Tuning an antibody Fv against a bacterial toxin

The target is a cytotoxic translational repressor from a bacterial toxin-antitoxin system: MKWIIETTKKAGKQLNKLPESARLAYFTLAKEMELYGPYRTNWQHYGKLKNSDDCYHCHIVSGKPTYVVCWEIQDKKLKILEVYYVGTHENVPY

The starting Fv is: VH: EVQLVESGGGLVQPGGSLRLSCAASGFNFDDSRMVWVRQAPGKGLEWVAFINWNNGRTYYADTMKGRFTISRDNSKNTLYLQMNSLRAEDTAVYYCTRLGMGTRILGVWGQGTLVTVSS VL: DIQMTQSPSSLSASVGDRVTITCSASSSVRRVYWYQQKPGKSPKPWIYRDNNLESGVPSRFSGSGSGTDFTLTISSLQPEDFATYYCQHSDSYPYTFGQGTKVEIK

A model of the two together, with the target as the first chain:
Amino acid sequence: MKWIIETTKKAGKQLNKLPESARLAYFTLAKEMELYGPYRTNWQHYGKLKNSDDCYHCHIVSGKPTYVVCWEIQDKKLKILEVYYVGTHENVPY
Amino acid sequence: EVQLVESGGGLVQPGGSLRLSCAASGFNFDDSRMVWVRQAPGKGLEWVAFINWNNGRTYYADTMKGRFTISRDNSKNTLYLQMNSLRAEDTAVYYCTRLGMGTRILGVWGQGTLVTVSS
Amino acid sequence: DIQMTQSPSSLSASVGDRVTITCSASSSVRRVYWYQQKPGKSPKPWIYRDNNLESGVPSRFSGSGSGTDFTLTISSLQPEDFATYYCQHSDSYPYTFGQGTKVEIK
Repeated sequence: MKWIIETTKKAGKQLNKLPESARLAYFTLAKEMELYGPYRTNWQHYGKLKNSDDCYHCHIVSGKPTYVVCWEIQDKKLKILEVYYVGTHENVPY
Repeated sequence: EVQLVESGGGLVQPGGSLRLSCAASGFNFDDSRMVWVRQAPGKGLEWVAFINWNNGRTYYADTMKGRFTISRDNSKNTLYLQMNSLRAEDTAVYYCTRLGMGTRILGVWGQGTLVTVSS
Repeated sequence: DIQMTQSPSSLSASVGDRVTITCSASSSVRRVYWYQQKPGKSPKPWIYRDNNLESGVPSRFSGSGSGTDFTLTISSLQPEDFATYYCQHSDSYPYTFGQGTKVEIK
């Protein structure tokens, strides 16, 4: 069963502002999460965020700047996760 | 100041309908996930319904499914609960709450609005 | 749905007592949240994720547990702690609550 990938309003706006290479990398990550779930150990710097219930992150583009995606697993049974940050490493919410 | 204020409670006969409203202020309502929780007199807390930051995803407790509709109007910073086919067991104080991002605690609560279903 | 069962349903204790409230889930959950409610008032968030106290919550409160069994402990009960306490899980919708534990003055 596929995972439902949702975005916050803020993350949706951040997606629209990404340079093309970062946007394509994001959609690759999102498709992988849709098909195979939120545990993306194959992505650089993937990890669970400390002191969060089920928040995870990874780097989607390394460079100047580095781009990061943060997501929350909302419901493992219904297979719902929500992306709440897509942006530069400098402005991550953690 | 972060605030949630419920309204629209009152006395209604079984089978009747009522629409509850919750006015939000002091935070970005457009990015929030919202929950209705109820408490029957002298009883515990019961999860009623959830809505994401828009009207695209909702979830209802089984006992309310098909009878209650959660919705929101982000232009008015307002959350709604439409209650139809009301029963005596729906008598409760209804609370509007905000579900946290990253931490799934119900961090902000309104004062509640009383719904009484009786003949 | 995951059911949350609190024990005891009520207790009487004196100021200074150590109080323990338990919360059992019908299936394994990763963590629980605790709320305090005083009569006529809305619930207040109290403890989130294991043992993280909300702002303004005294250090005499703590949470622990894993799997299906969780506890809230008050190390030295104070007059302002007399209230009803609810646990809640957040593993899957609906995020159900325990029935509550009323802490009363002896």

Numbering is sequential along each chain. Antibody residues carry VH or VL, and all others are the target's. The site spans strands bearing E6, E72, Q74, E82 and Y84, helical K9 and K10, and loops holding acidic D53 and D54 and basic K76 and K77.

All structures and binding changes here are computed, not measured. Each variant is compared with the parent, the best design so far.

1. Q: In CDR-H3, VH M101 rests on Y84 and VH G102 hydrogen-bonds backbone to backbone with D53. Is VH M101Q with VH G102V a predicted improvement or regression? A: An improvement, and the new parent. The glutamine keeps Y84 and hydrogen-bonds to E82, while the valine keeps the backbone bond and meets S52. Either could be responsible.

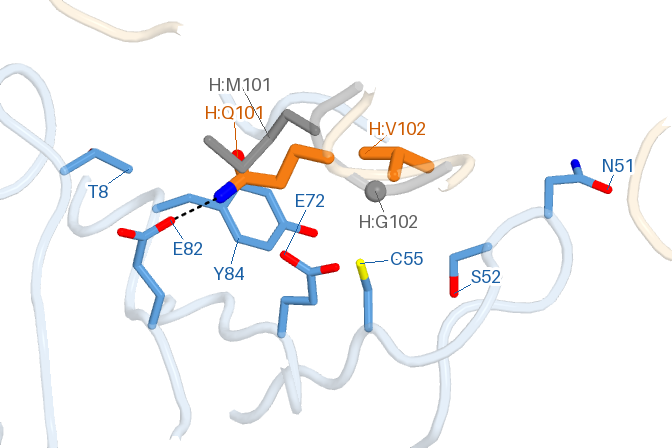
VH M101Q and VH G102V near S52, E82 and Y84, with old side chains gray, new ones orange and target residues blue. Only one of the repeated predictions is pictured each time, with dashes for its possible hydrogen bonds; a bond that most other predictions lack is treated as absent in the text.

2. Q: VL Y95 in CDR-L3 hydrogen-bonds to the Q74 backbone. Does VL Y95N leave predicted binding unchanged? A: No, it goes down. Asparagine makes no lasting contact, probably because it is too short, and VH R104 loses its salt bridge to D54.

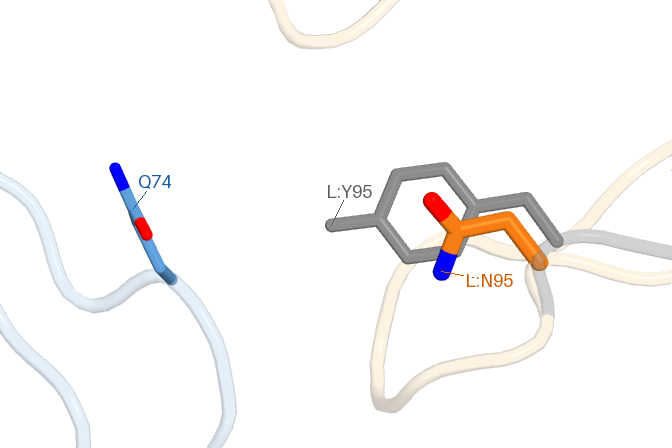
VL Y95N with Q74.

3. Q: VH G56 in CDR-H2 has no steady partner. Does VH G56S loosen the modelled hold? A: No, the hold becomes firmer, and the serine stays. It only grazes E6, and bonds elsewhere both form and break, so the contacts offer no clear explanation.

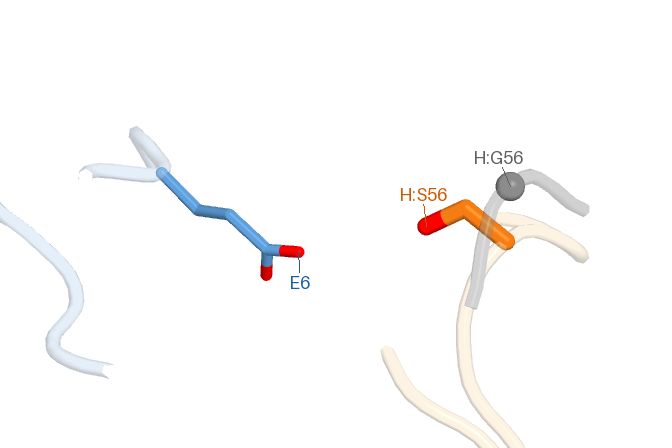
VH G56S with E6.

4. Q: VH V102 now sits against C55 and Y84, while VL Y93 in CDR-L3 has no stable contact. Does VH V102G with VL Y93F sacrifice predicted strength? A: No, strength improves, and both carry forward. Glycine restores the D53 backbone bond lost in variant 3. Phenylalanine lies against Q74, with its backbone bonding to D75. Their contributions cannot be separated.

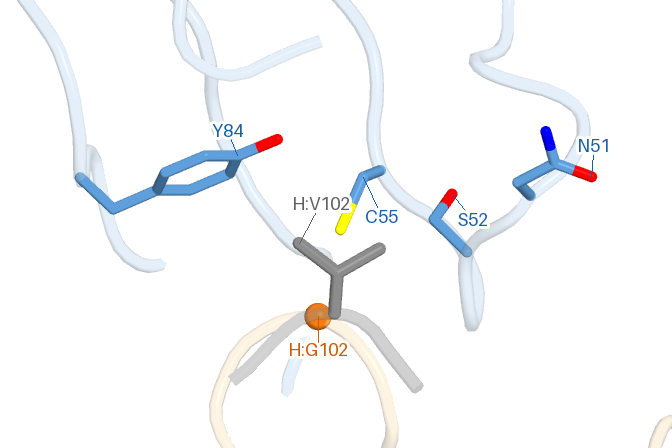
VH V102G near S52, C55 and Y84.

5. Q: VH F50 in CDR-H2 just brushes Q74. Does VH F50L make the Fv stickier in the model? A: No, less sticky. Leucine loses that touch, and CDR-H1 gives up contacts with T8 and K9. The ring may help support neighboring loops.

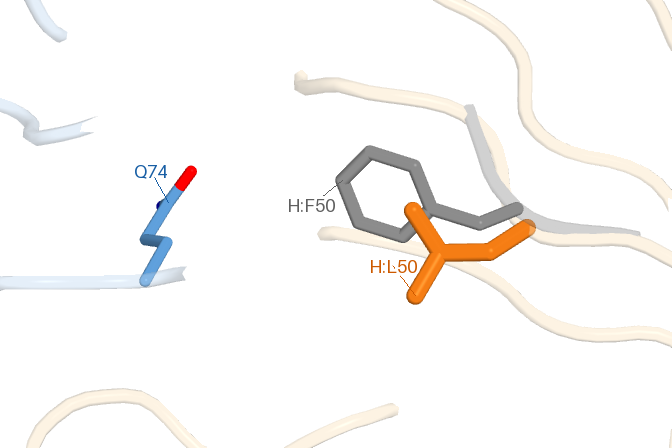
VH F50L with Q74.

6. Q: VH D31 in CDR-H1 touches T8 and hydrogen-bonds to the K9 and K10 backbone. VL Y33 in CDR-L1 hydrogen-bonds to D53. Is VH D31L with VL Y33K a predicted step forward or back? A: A large step back, with no reliable pose to inspect. Leucine cannot accept the aspartate's hydrogen bonds, but either mutation could be at fault.

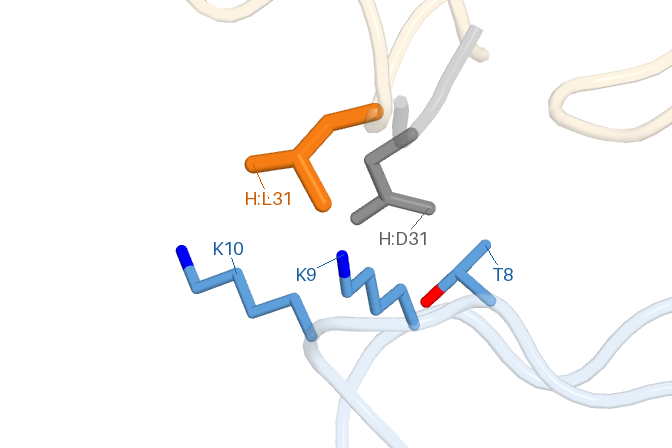
VH D31L near T8, K9 and K10.

7. Q: VH R57 in CDR-H2 touches I4 and salt-bridges E6, and VH Q101 leans on Y84. Does VH R57N with VH Q101F leave computed binding unchanged? A: No, it falls. The phenylalanine contacts T8, E72, E82 and Y84, and the asparagine bonds to Q74, but the E6 salt bridge is gone. That loss, or a greasy ring against acids, may outweigh the added packing.

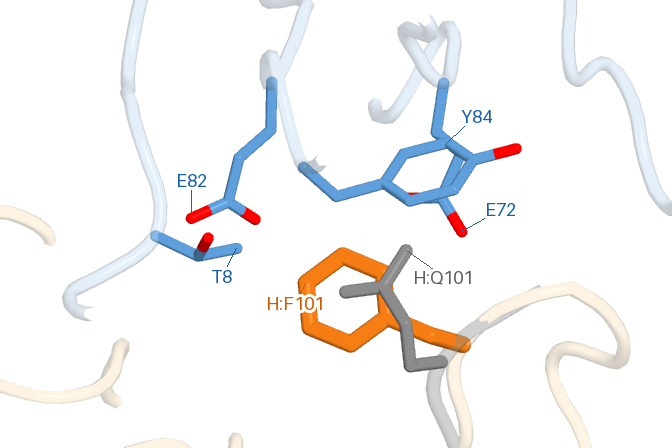
VH Q101F among T8, E72, E82 and Y84.

8. Q: VL F93 lies against Q74 and bonds through its backbone to D75. Does VL F93N reduce the predicted hold? A: Yes, the hold is reduced. The backbone bond survives, but the Q74 packing and some CDR-H1 contacts go, suggesting that the ring matters.

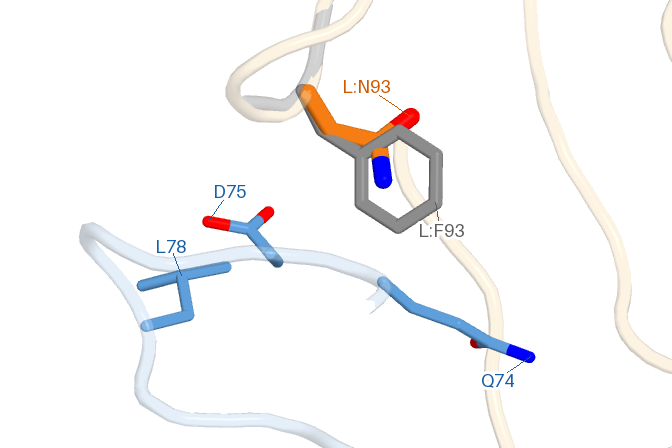
VL F93N near Q74, D75 and L78.

9. Q: VH Y59 in CDR-H2 rests on L78. Does VH Y59E cost binding strength in the model? A: No, strength is about the same, and the parent stays. Glutamate only skims L78 and I80, so the tyrosine's packing seems dispensable.

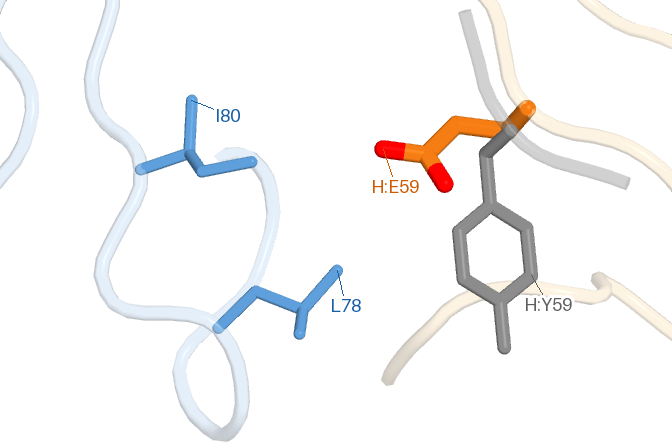
VH Y59E near L78 and I80.

10. Q: VL S92 in CDR-L3 touches K77, and VL F93 touches Q74. Is VL S92D with VL F93Y predicted to be stickier? A: No, far less sticky. The aspartate bonds to the K76 backbone but sits near D75, where the charges probably repel. The tyrosine contacts D75 instead of Q74 and may share the blame.

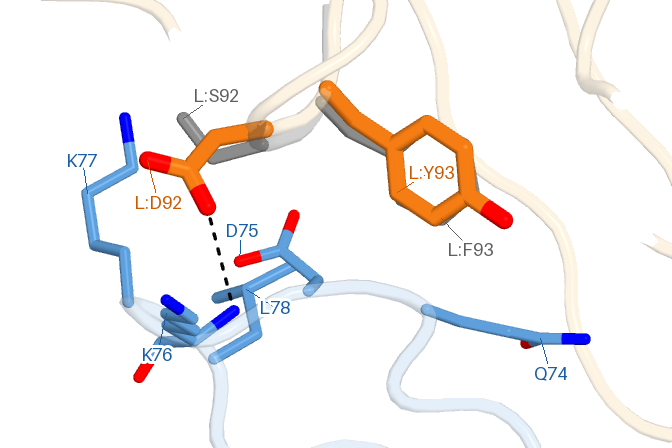
VL S92D and VL F93Y near Q74, D75, K76 and K77.

11. Q: Starting from those same K77 and Q74 contacts, is VL S92K with VL F93Y a computed improvement or regression? A: A large regression. The lysine lands near like-charged K77, and the tyrosine hardly reaches Q74. This mixed-charge loop may suit neither charge, though the shared tyrosine could explain both results.

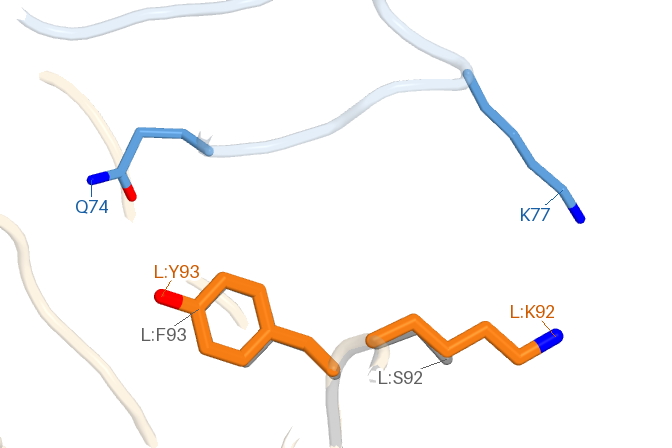
VL S92K and VL F93Y near Q74 and K77, with the old binder overlaid on the new pose.

12. Q: VH D30 in CDR-H1 salt-bridges K9, and VL F93 meets Q74. Does VH D30K with VL F93Y leave predicted binding unchanged? A: No, it drops sharply, and no trustworthy pose emerges. A lysine facing K9 would plausibly be repelled, but the tyrosine again clouds the cause.

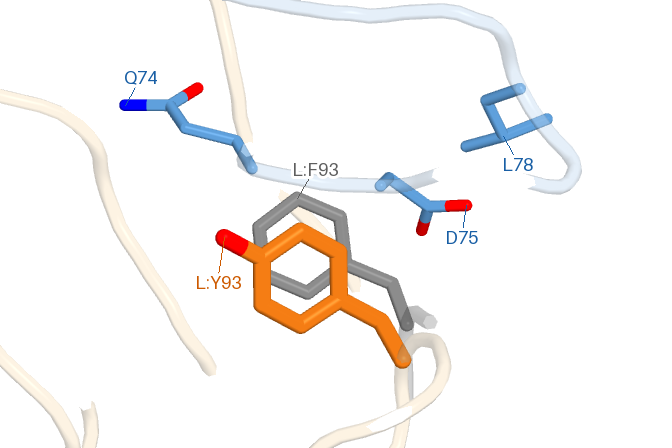
VL F93Y near Q74, D75 and L78.

13. Q: VH Q101 contacts Y84, and VL D91 in CDR-L3 shares a backbone hydrogen bond with K76. Does VH Q101N with VL D91E weaken the modelled hold? A: Yes, greatly. The shorter asparagine loses Y84, and the longer glutamate only grazes D75 and K76. Both keep their chemistry, so length may matter at either position.

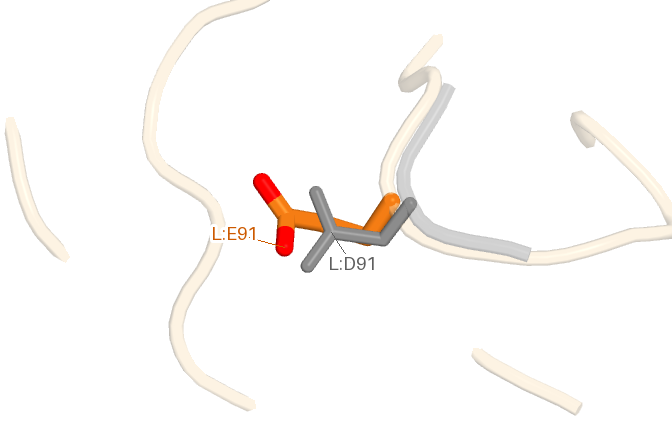
VL D91E, with no target residue close enough to draw.

14. Q: Does changing only that Y84 contact, with VH Q101E, sacrifice predicted strength? A: Yes, a great deal. Glutamate finds no steady partner. It is nearly glutamine's shape, so the likely problem is negative charge near E72 and E82.

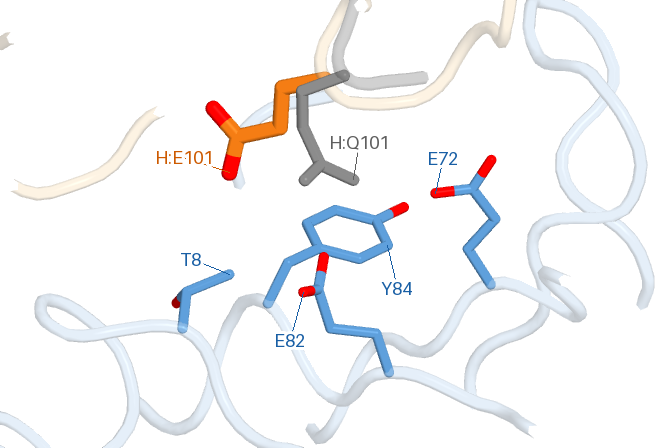
VH Q101E near T8, E72, E82 and Y84.

15. Q: VH D30 pairs with K9. Does VH D30N alone make the Fv stickier in the model? A: No, much less sticky. Asparagine scarcely meets K9, and VH D31 loses its contacts with T8 and K9. The salt bridge appears to anchor this loop, consistent with variant 12.

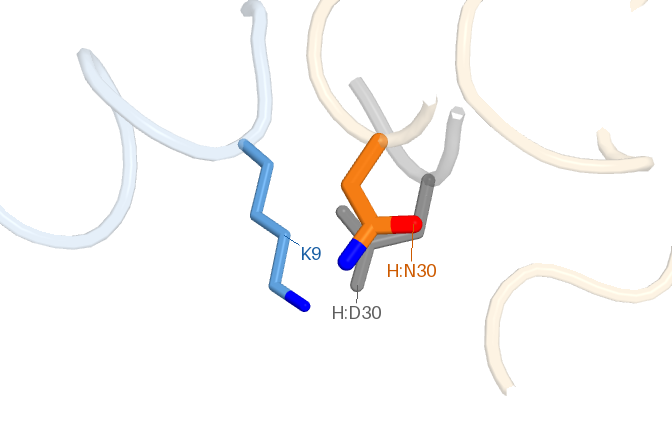
VH D30N with K9.

16. Q: VL R30 in CDR-L1 salt-bridges D54 but also presses against like-charged K76. Is VL R30S a predicted improvement or regression? A: An improvement, and it is kept. Serine hydrogen-bonds to K76, likely replacing repulsion with attraction, while VL R31 and VH R104 pair with D54.

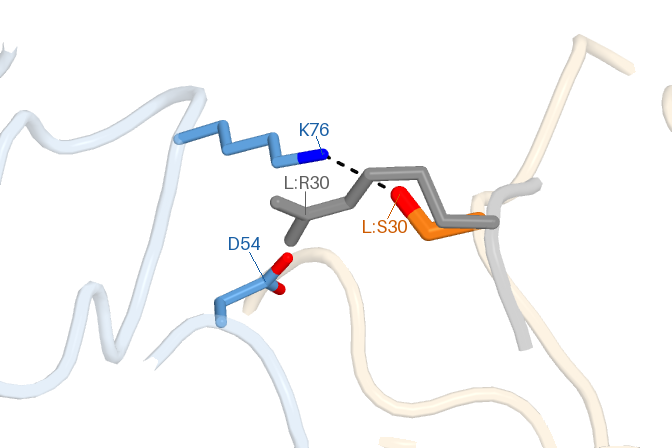
VL R30S near D54 and K76.

Variant 16 is the best overall, predicted to bind far better than the start. It carries VH G56S, VH M101Q, VL R30S and VL Y93F, with VH G102 restored.

Its sequence is: VH: EVQLVESGGGLVQPGGSLRLSCAASGFNFDDSRMVWVRQAPGKGLEWVAFINWNNSRTYYADTMKGRFTISRDNSKNTLYLQMNSLRAEDTAVYYCTRLGQGTRILGVWGQGTLVTVSS VL: DIQMTQSPSSLSASVGDRVTITCSASSSVSRVYWYQQKPGKSPKPWIYRDNNLESGVPSRFSGSGSGTDFTLTISSLQPEDFATYYCQHSDSFPYTFGQGTKVEIK

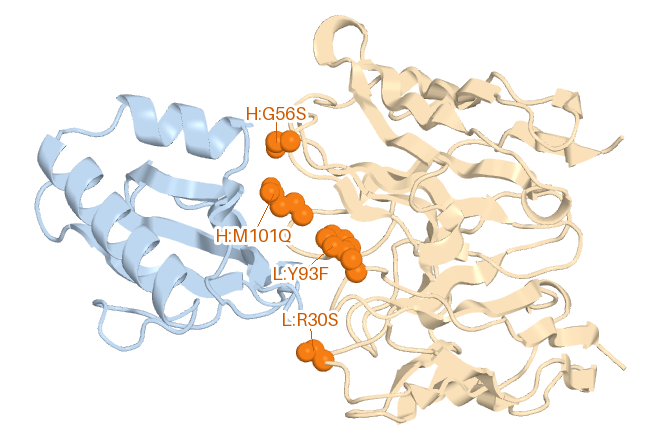
The final complex, with the target pale blue, the Fv pale orange and side chains that differ from the start as orange spheres.

So what does this target want? The predictions favor acids at VH D30 and VH D31, facing K9 and K10. Arginines meet the target's acids: VH R33 at E72 and E82, VH R57 at E6, VH R104 at D54 and E72, and VL R31 and VL R49 at D53. Most of these were never varied, so their role is inferred from contacts, as is that of VH W53 against T8 and K9.

Around Q74, the predictions favor aromatics at VH F50, VL F93 and VL Y95. They also favor a long, neutral side chain at VH Q101 and small ones at VH S56 and VL S30, while VH Y59 looks more forgiving.

They argue against neutralizing VH D30, putting an acid near E72 and E82, or crowding K76 with positive charge. Charging VL S92 and restoring tyrosine at VL F93 also look risky, though both were tested only in pairs.